# Minibinder edits against a bacterial Fido domain-containing protein

The target was a Fido domain-containing protein from bacteria.

Target sequence: MTQQTDDPTGSQKKPDSLKRQLELARFDRALEVSESMASRRVLLTTTELGRLNNILTGRNEDPWRQAPVTITLPSGASETLALMSDPLVTTREKLHHATELAESGAVIDAAVDVYAGLVLAHVFEDANRRTAVLAAHYFLHRYGVPVSGIALHEIGLGDLREEGQTELLRETIRQMAKFATRQRS

Starting binder sequence: SRWESIKERIYRIHKETMKEGGINDIELLDEVYNKITGEIDENSKESADEILTKAFFGLVKFFEER

Predicted starting complex, target first:
């Protein structure tokens, strides 16, 4: 190896493209697992959610956040999130509340509540938004609201802390379900 | 390039949401998408997420008018 600065074009393109392909493949695999759980009515516990997060990140480690984190908001601003007292307890409470909502028939509310709750609490070291999408989709799929998890992943929402963003998510899910229902006989 | 990525994501959203009954004509889908995105100032500070949501609701309105 005589050169340290070979043509970066091919190497840099390969890693970036491969990384994006890998992330999409991991999401698709985690979605398949989540859909299987929902179809078989397997309860979405903190253990199972952590497993989904590990599939998303490709890690085989403790997925729960253990330290403060600095995030970049959609505006480009930075915010530092303090360490939560217990991310497992917080997650369990969010999943329990969403289960209560879904069992009462408020399925879209359950999906919105668990998504916003997980994203804003930032309970994982990484992949918080993608994990929140899977949790929300689990409730939609399990309780018969026909929304694609891929479509839900691709659609964006601004800063969930801003007024109206949670309602925009709710309406987006309603419209996706309406179109999917229209496609059914 | 930013717009190309957004267009690909809109295609995926449309495909996954509408499945068989959606716009299968790529030229028509591109026309609707270009109209929606062409109304957005290229110097805008809107994020990709905001543009995708706007594009999705634009497609909703298009189908409601048919």
């Amino acid at each position: 190896m005589t050169q340290q600065t070979d043509d970066p074009t091919g190497s840099q393109k390969k890693p970036d493209s491969l990384k994006r392909q890998l992330e999409l493949a991991r999401f698709d695999r985690a979605l398949e697992v989540s859909e299987s759980m929902a179809s078989r009515r397997v309860l979405l516990t903190t253990t199972e959610l952590g497993r989904l997060n590990n599939i998303l990140t490709g890690r085989n480690e403790d997925p729960w956040r253990q330290a403060p984190v600095t995030i970049t908001l959609p505006s480009g601003a930075s915010e530092t999130l303090a360490l939560m007292s217990d991310p497992l307890v917080t997650t369990r409470e969010k999943l329990h509340h969403a289960t209560e909502l879904a069992e009462s028939g408020a399925v879209i509310d359950a999906a919105v509540d668990v998504y916003a709750g997980l994203v804003l609490a930032h309970v994982f070291e990484d992949a918080n938004r993608r994990t929140a999408v899977l949790a929300a989709h689990y409730f939609l799929h399990r309780y018969g609201v026909p929304v694609s998890g891929i479509a839900l992943h691709e659609i964006g929402l601004g800063d969930l802390r801003e007024e109206g963003q949670t309602e925009l998510l709710r309406e987006t899910i309603r419209q996706m379900a309406k179109f999917a229902t229209r496609q059914r006989s | 390039s930013r717009w190309e990525s957004i267009k690909e994501r809109i295609y995926r959203i449309h495909k996954e949401t509408m499945k068989e009954g959606g716009i299968n004509d790529i030229e028509l889908l591109d026309e609707v998408y270009n109209k929606i995105t062409g109304e957005i100032d290229e110097n805008s500070k809107e994020s990709a997420d905001e543009i995708l949501t706007k594009a999705f609701f634009g497609l909703v309105k298009f189908f409601e008018e048919r």

All structures and outcomes below are model-based predictions, and none was checked by experiment.

## 1. R12Y

R12Y, in the binder's first helix, ranked far worse than the starting design. R12 had rested against the target's E154 and formed a salt bridge with it. Tyrosine offers a large surface but no positive charge, so losing that pairing was a plausible cause. The variant could not be placed reliably on the target, leaving its contacts unknown.

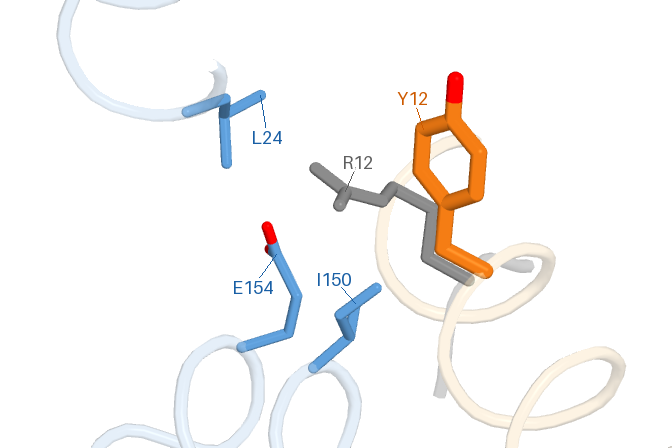
R12Y near target L24, I150 and E154, with the old side chain in gray, the new one in orange and target residues in blue. The close-ups each come from a single predicted structure, whose polar contacts are dashed; only those that persist from model to model count as bonds in the text.

## 2. R12E and F56W

The calculation strongly disfavored R12E combined with F56W, and gave no dependable pose. R12E put a negative charge where the binder had paired with the target's acidic E154. In helix 3, F56 had nestled among target I155, T172, Q175 and M176, a site that tryptophan may have overfilled. Either edit could have been responsible, and the starting design remained the current lead.

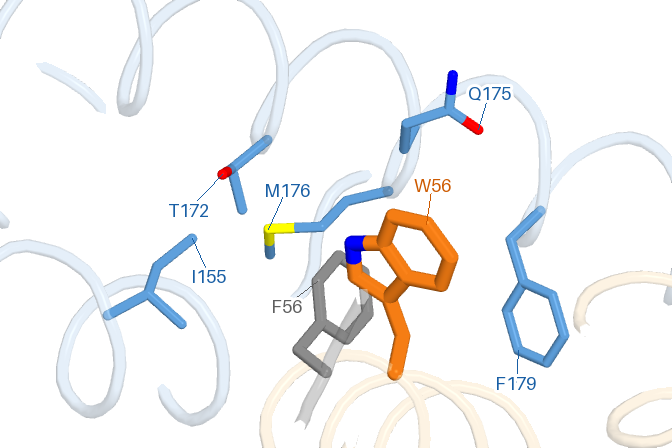
F56W beside target I155, T172, Q175, M176 and F179.

## 3. E50K

E50K, in helix 3, ranked better and became the current lead. E50 had made no lasting contact with the target, whereas K50 formed a salt bridge with target E162. Reversing the charge near that acidic residue probably helped. Nearby, binder D49 gained contact with target G158 and binder L52 with target I155, although binder T53 lost its hydrogen bond to the backbone of target G156.

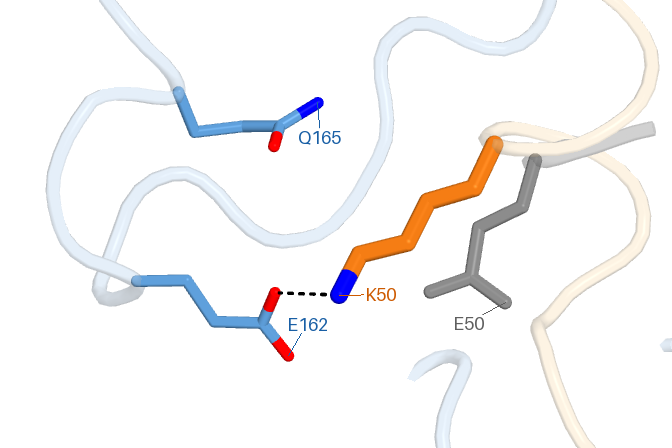
E50K with target E162 and Q165.

## 4. D30L and E39D

The calculation favored D30L together with E39D, and both were carried forward. Neither helix 2 position touched the target consistently, before or after. Elsewhere, binder E8 gained a salt bridge with target R20 and the backbone of binder E20 hydrogen-bonded to target Q183, while K50's bridge to target E162 was lost.

Leucine suits a helix better than aspartate does, so the benefit may have arisen within the binder. The two edits were not tried separately, however, and neither could be credited alone.

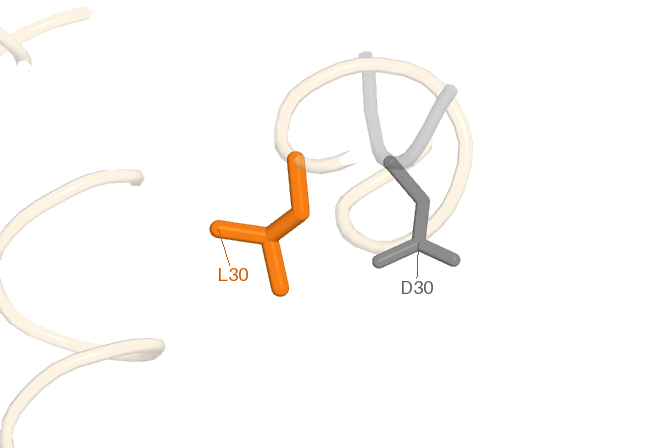
D30L with the old and new binders superimposed and no target residue close enough to draw.

## 5. R9K and K50E

Pairing R9K with K50E gave a design that ranked far worse than the current lead and had no reliable placement. In helix 1, R9 had both salt-bridged to target E154 and hydrogen-bonded to its backbone. Lysine keeps the charge but lacks arginine's broad guanidinium group, which may be needed to do both jobs. K50E restored an acid at a position that by then only grazed target E162. Both were plausible liabilities, and their effects could not be separated.

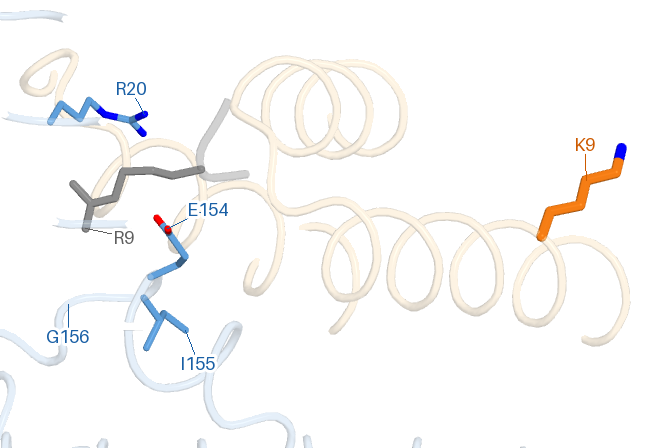
R9K overlaid on the lead's pose, near target R20, E154, I155 and G156.

## 6. I13K

I13K, in helix 1, was heavily disfavored by the calculation. I13 had lain against target E154 and I155, and with lysine there the model found no convincing arrangement of the complex. Although an acidic residue was close by, this position probably needed a nonpolar side chain to cover I155. Burying a charge is costly unless it is well paired.

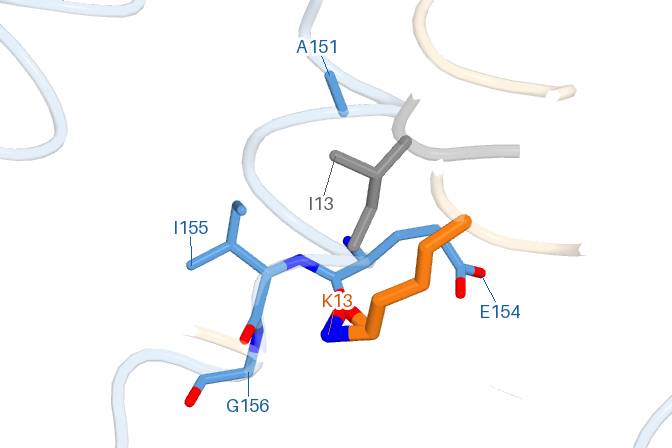
I13K beside target A151, E154, I155 and G156.

## 7. S1Y and L59F

With S1Y and L59F, the design ranked worse. Position 1, at the binder's N-terminus, stayed clear of the target as either residue. In helix 3, L59 had no regular target contact, and F59 merely brushed target F179. The backbone hydrogen bond from binder E20 to target Q183 disappeared. The added aromatic rings thus brought almost no new interface, though the contacts did not reveal which edit caused the decline.

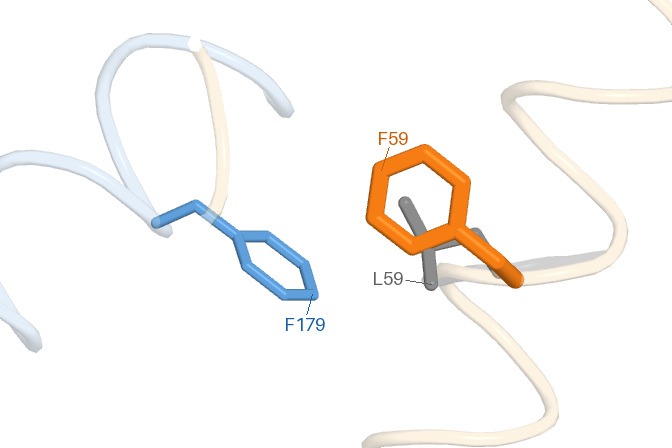
L59F near target F179.

## 8. D49E

D49E, in helix 3, ranked far worse, and its pose was uncertain. In the current lead, D49 sat against G156 and G158 of a target loop, hydrogen-bonded to the G158 backbone and formed a salt bridge with target R129. Glutamate retains the charge but is one methylene longer. That extra reach probably carried the carboxylate out of position against the loop.

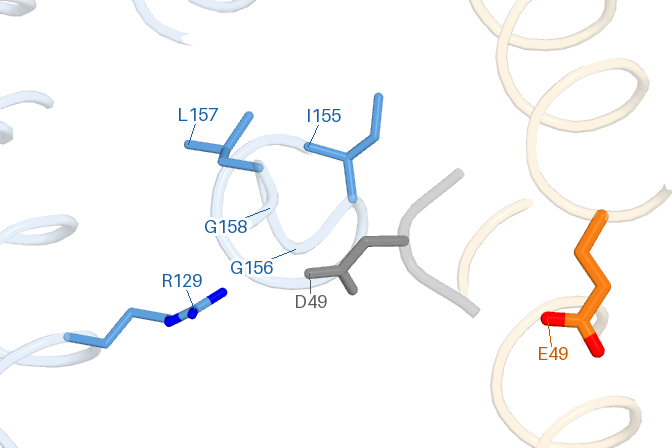
D49E overlaid on the lead's pose, with target R129 and I155 through G158.

## 9. V60F

The calculation strongly disfavored V60F, in helix 3. Phenylalanine contacted the same target residues as valine, Q175 and F179. K50 regained its salt bridge with target E162, but binder E8 lost its bridge to target R20 and binder E20 its hydrogen bond to target Q183. The bulkier ring may have nudged the binder enough to disturb these helix 1 contacts.

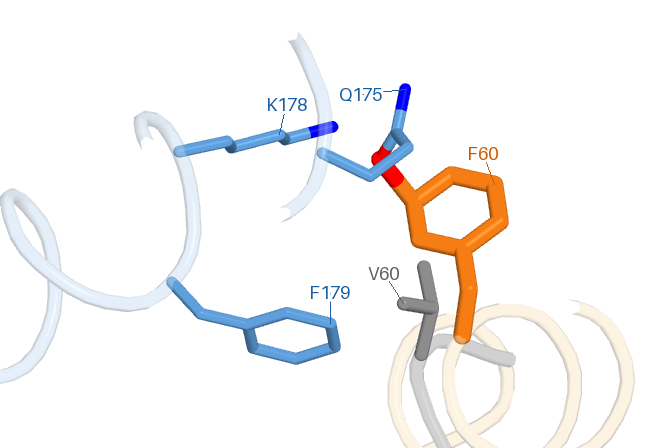
V60F beside target Q175, K178 and F179.

## 10. D49Q

D49Q also ranked far below the current lead, with no trustworthy pose. Glutamine can donate and accept hydrogen bonds, but it is longer than aspartate and cannot form the salt bridge with target R129. Taken with D49E, this suggested that a short side chain mattered against the target's G156–G158 loop. Whether the charge was also essential remained open.

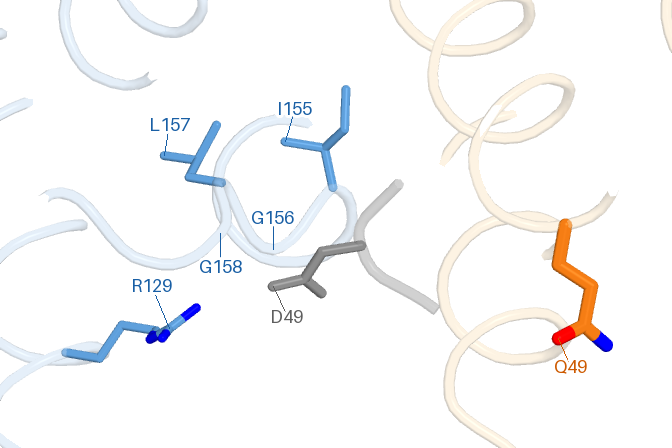
D49Q overlaid on the lead's pose, with target R129 and I155 through G158.

## 11. V60P

V60P was sharply disfavored by the calculation, which could not settle on a placement. V60 had rested against target Q175 and F179. Proline lacks the backbone NH needed for helical hydrogen bonding, so it probably distorted helix 3 about one turn from the binder's F56 and F57, both interface residues.

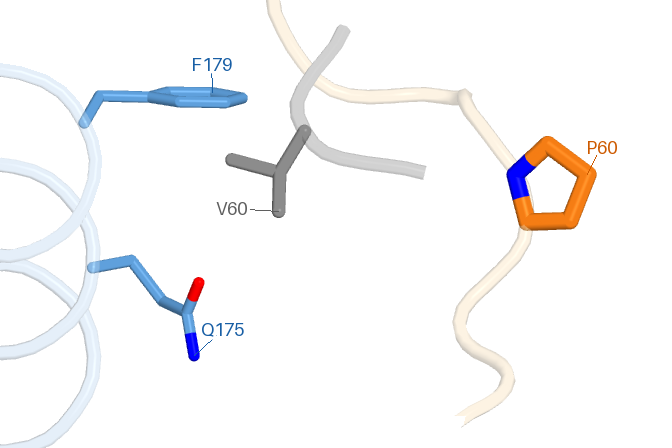
V60P overlaid on the lead's pose, near target Q175 and F179.

## 12. F56L

F56L ranked far worse than the current lead. Leucine still reached target I155 and T172, but lost the contacts that phenylalanine had made with Q175 and M176. Along the same helix, binder F57 parted from target T172, V60 from target F179, and E64 from its salt bridge with target K178. Hydrophobicity alone seemed insufficient: the phenyl ring apparently filled this site and helped seat the rest of the helix.

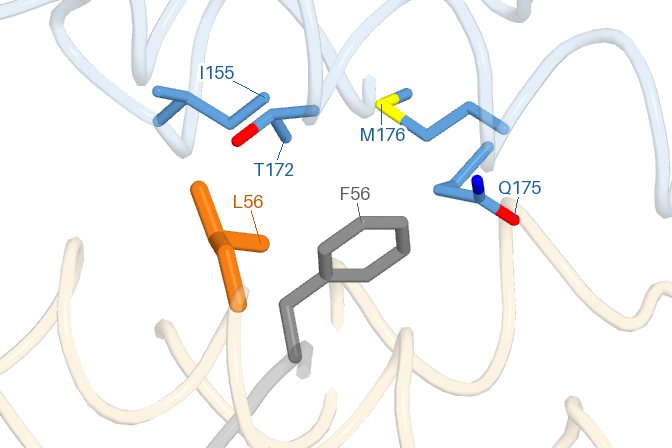
F56L among target I155, T172, Q175 and M176.

## 13. G58A

The calculation favored G58A, which joined the current lead. Neither residue at this helix 3 position had a persistent target contact, and the only interface change was the loss of binder E20's backbone hydrogen bond to target Q183. The contacts therefore did not explain the gain. Alanine has a much higher helix propensity than glycine and may have steadied the helix carrying F56 and F57.

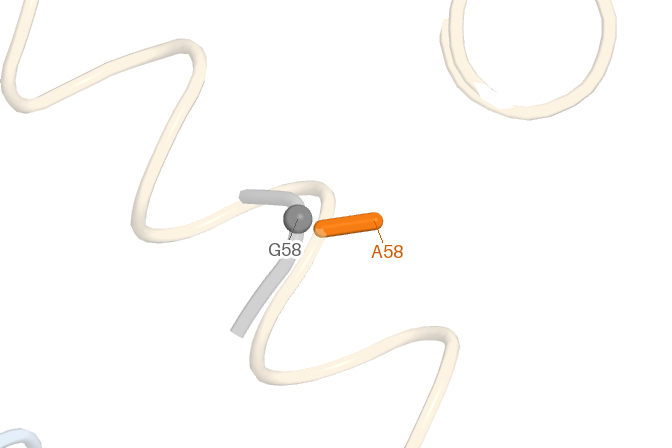
G58A, with no target residue near enough to be shown.

## 14. E8R and E64Q

E8R combined with E64Q ranked worse. In helix 1, E8 had no stable target contact in the current lead, and arginine there brought a positive charge close to target R20. In helix 3, E64 had formed a salt bridge with target K178 and touched F179, and glutamine kept neither contact. Binder T17 also lost touch with target M176. Charge repulsion, the lost salt bridge or both could have accounted for the drop.

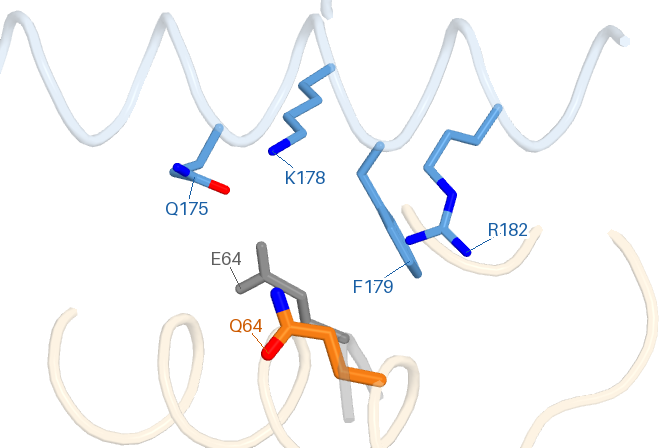
E64Q near target Q175, K178, F179 and R182.

## 15. Y11R

Y11R, in helix 1, was strongly disfavored by the calculation. Neither tyrosine nor arginine engaged the target, yet further along the helix, binder E16 lost contact with target A151 and binder T17 with target M176. The effect appeared indirect. Tyrosine may have supported the binder's own packing, or the added charge beside R9 and R12 may have unsettled the helix.

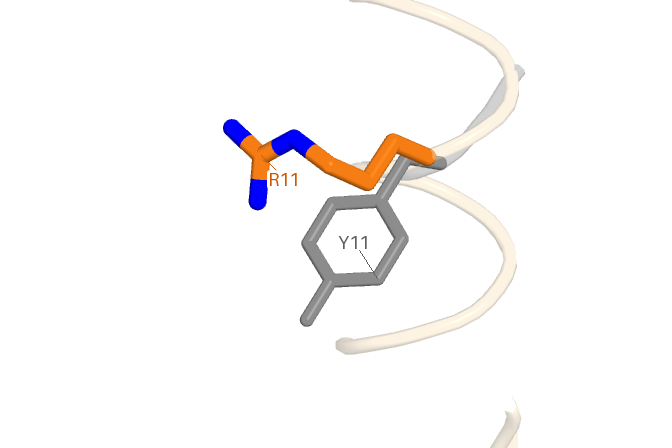
Y11R, with no target residue within drawing range.

## 16. I26E

I26E, in helix 2, ranked far better and became the current lead. Position 26 stayed off the interface, but the binder's pose shifted. Binder E20 now lay against target P146, V147 and A180, while binder V60 left target Q175 and F179, and binder T17 left target M176.

Glutamate near the start of a helix can interact favorably with the helix dipole, and it suits solvent better than isoleucine does. Either property might have contributed, but the contacts did not show how this edit moved the binder.

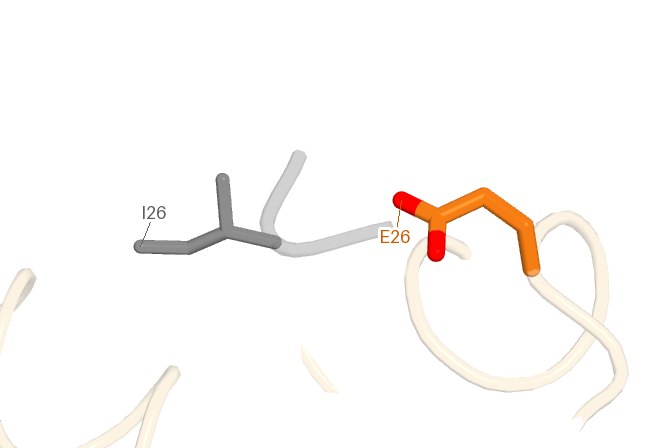
I26E with the old and new binders superimposed and no target residue close enough to draw.

## 17. E20A and E64Q

E20A with E64Q ranked about level with the current lead and was not kept. In helix 1, alanine gave up E20's contacts with target P146 and V147 and only skimmed A180. E64 was already free of the target in this pose, and Q64 just grazed target R182. Unless the edits offset each other, neither side chain was critical here, so E20's new contacts were unlikely to be the whole explanation for the gain from I26E.

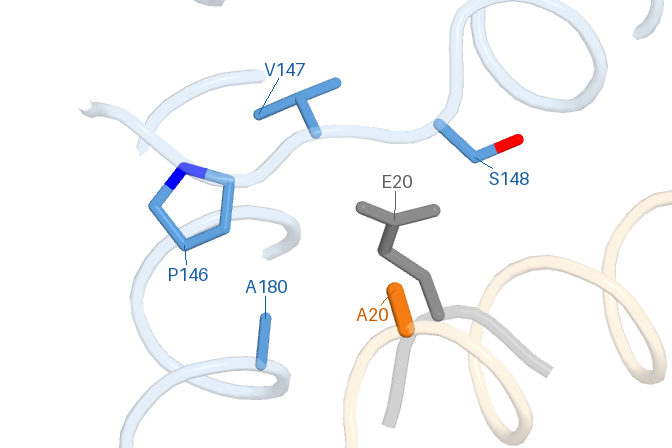
E20A near target P146, V147, S148 and A180.

## The final design and what the predictions favor

The best design was number 16, carrying I26E, D30L, E39D, E50K and G58A. It ranked far better than the start, and its interface was predicted with confidence.

Final binder sequence: SRWESIKERIYRIHKETMKEGGINDEELLLEVYNKITGDIDENSKESADKILTKAFFALVKFFEER

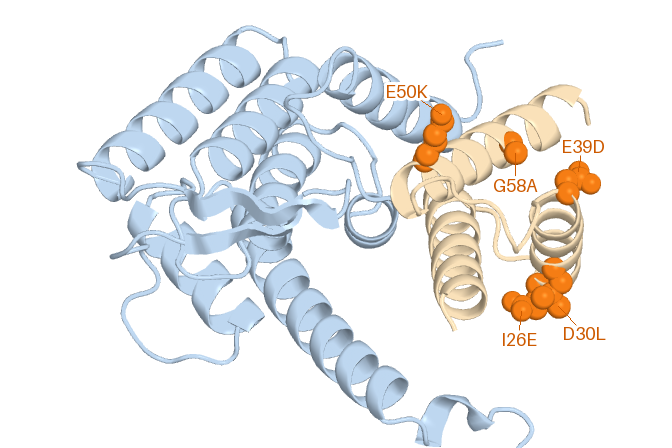
The whole final complex, with the target in pale blue, the binder in pale orange and side chains that differ from the start as orange spheres.

On binder helix 1, the predictions favored arginines at 9 and 12 to pair with target E154, and a nonpolar I13 over target I155. In the final model, binder E8 also paired with target R20, and binder E16 hydrogen-bonded to target S148.

On helix 3, they favored a short aspartate at 49 against the target's G156–G158 loop, and phenylalanine at 56 among target I155, T172, Q175 and M176. Binder L52, T53 and F57 extended this packing across target I155, L168 and E171, while binder T17, I23 and F63 covered target F179. These supporting positions were not edited.

The calculation disfavored removing the positive charge at 12, adding a charge at 13, lengthening 49, shrinking 56, placing phenylalanine or proline at 60, and replacing Y11 with arginine. None of the retained edits had a steady target contact in the final model. The predictions thus favored preserving the central contact residues while tuning the positions around and behind them, with choices such as alanine over glycine within a helix.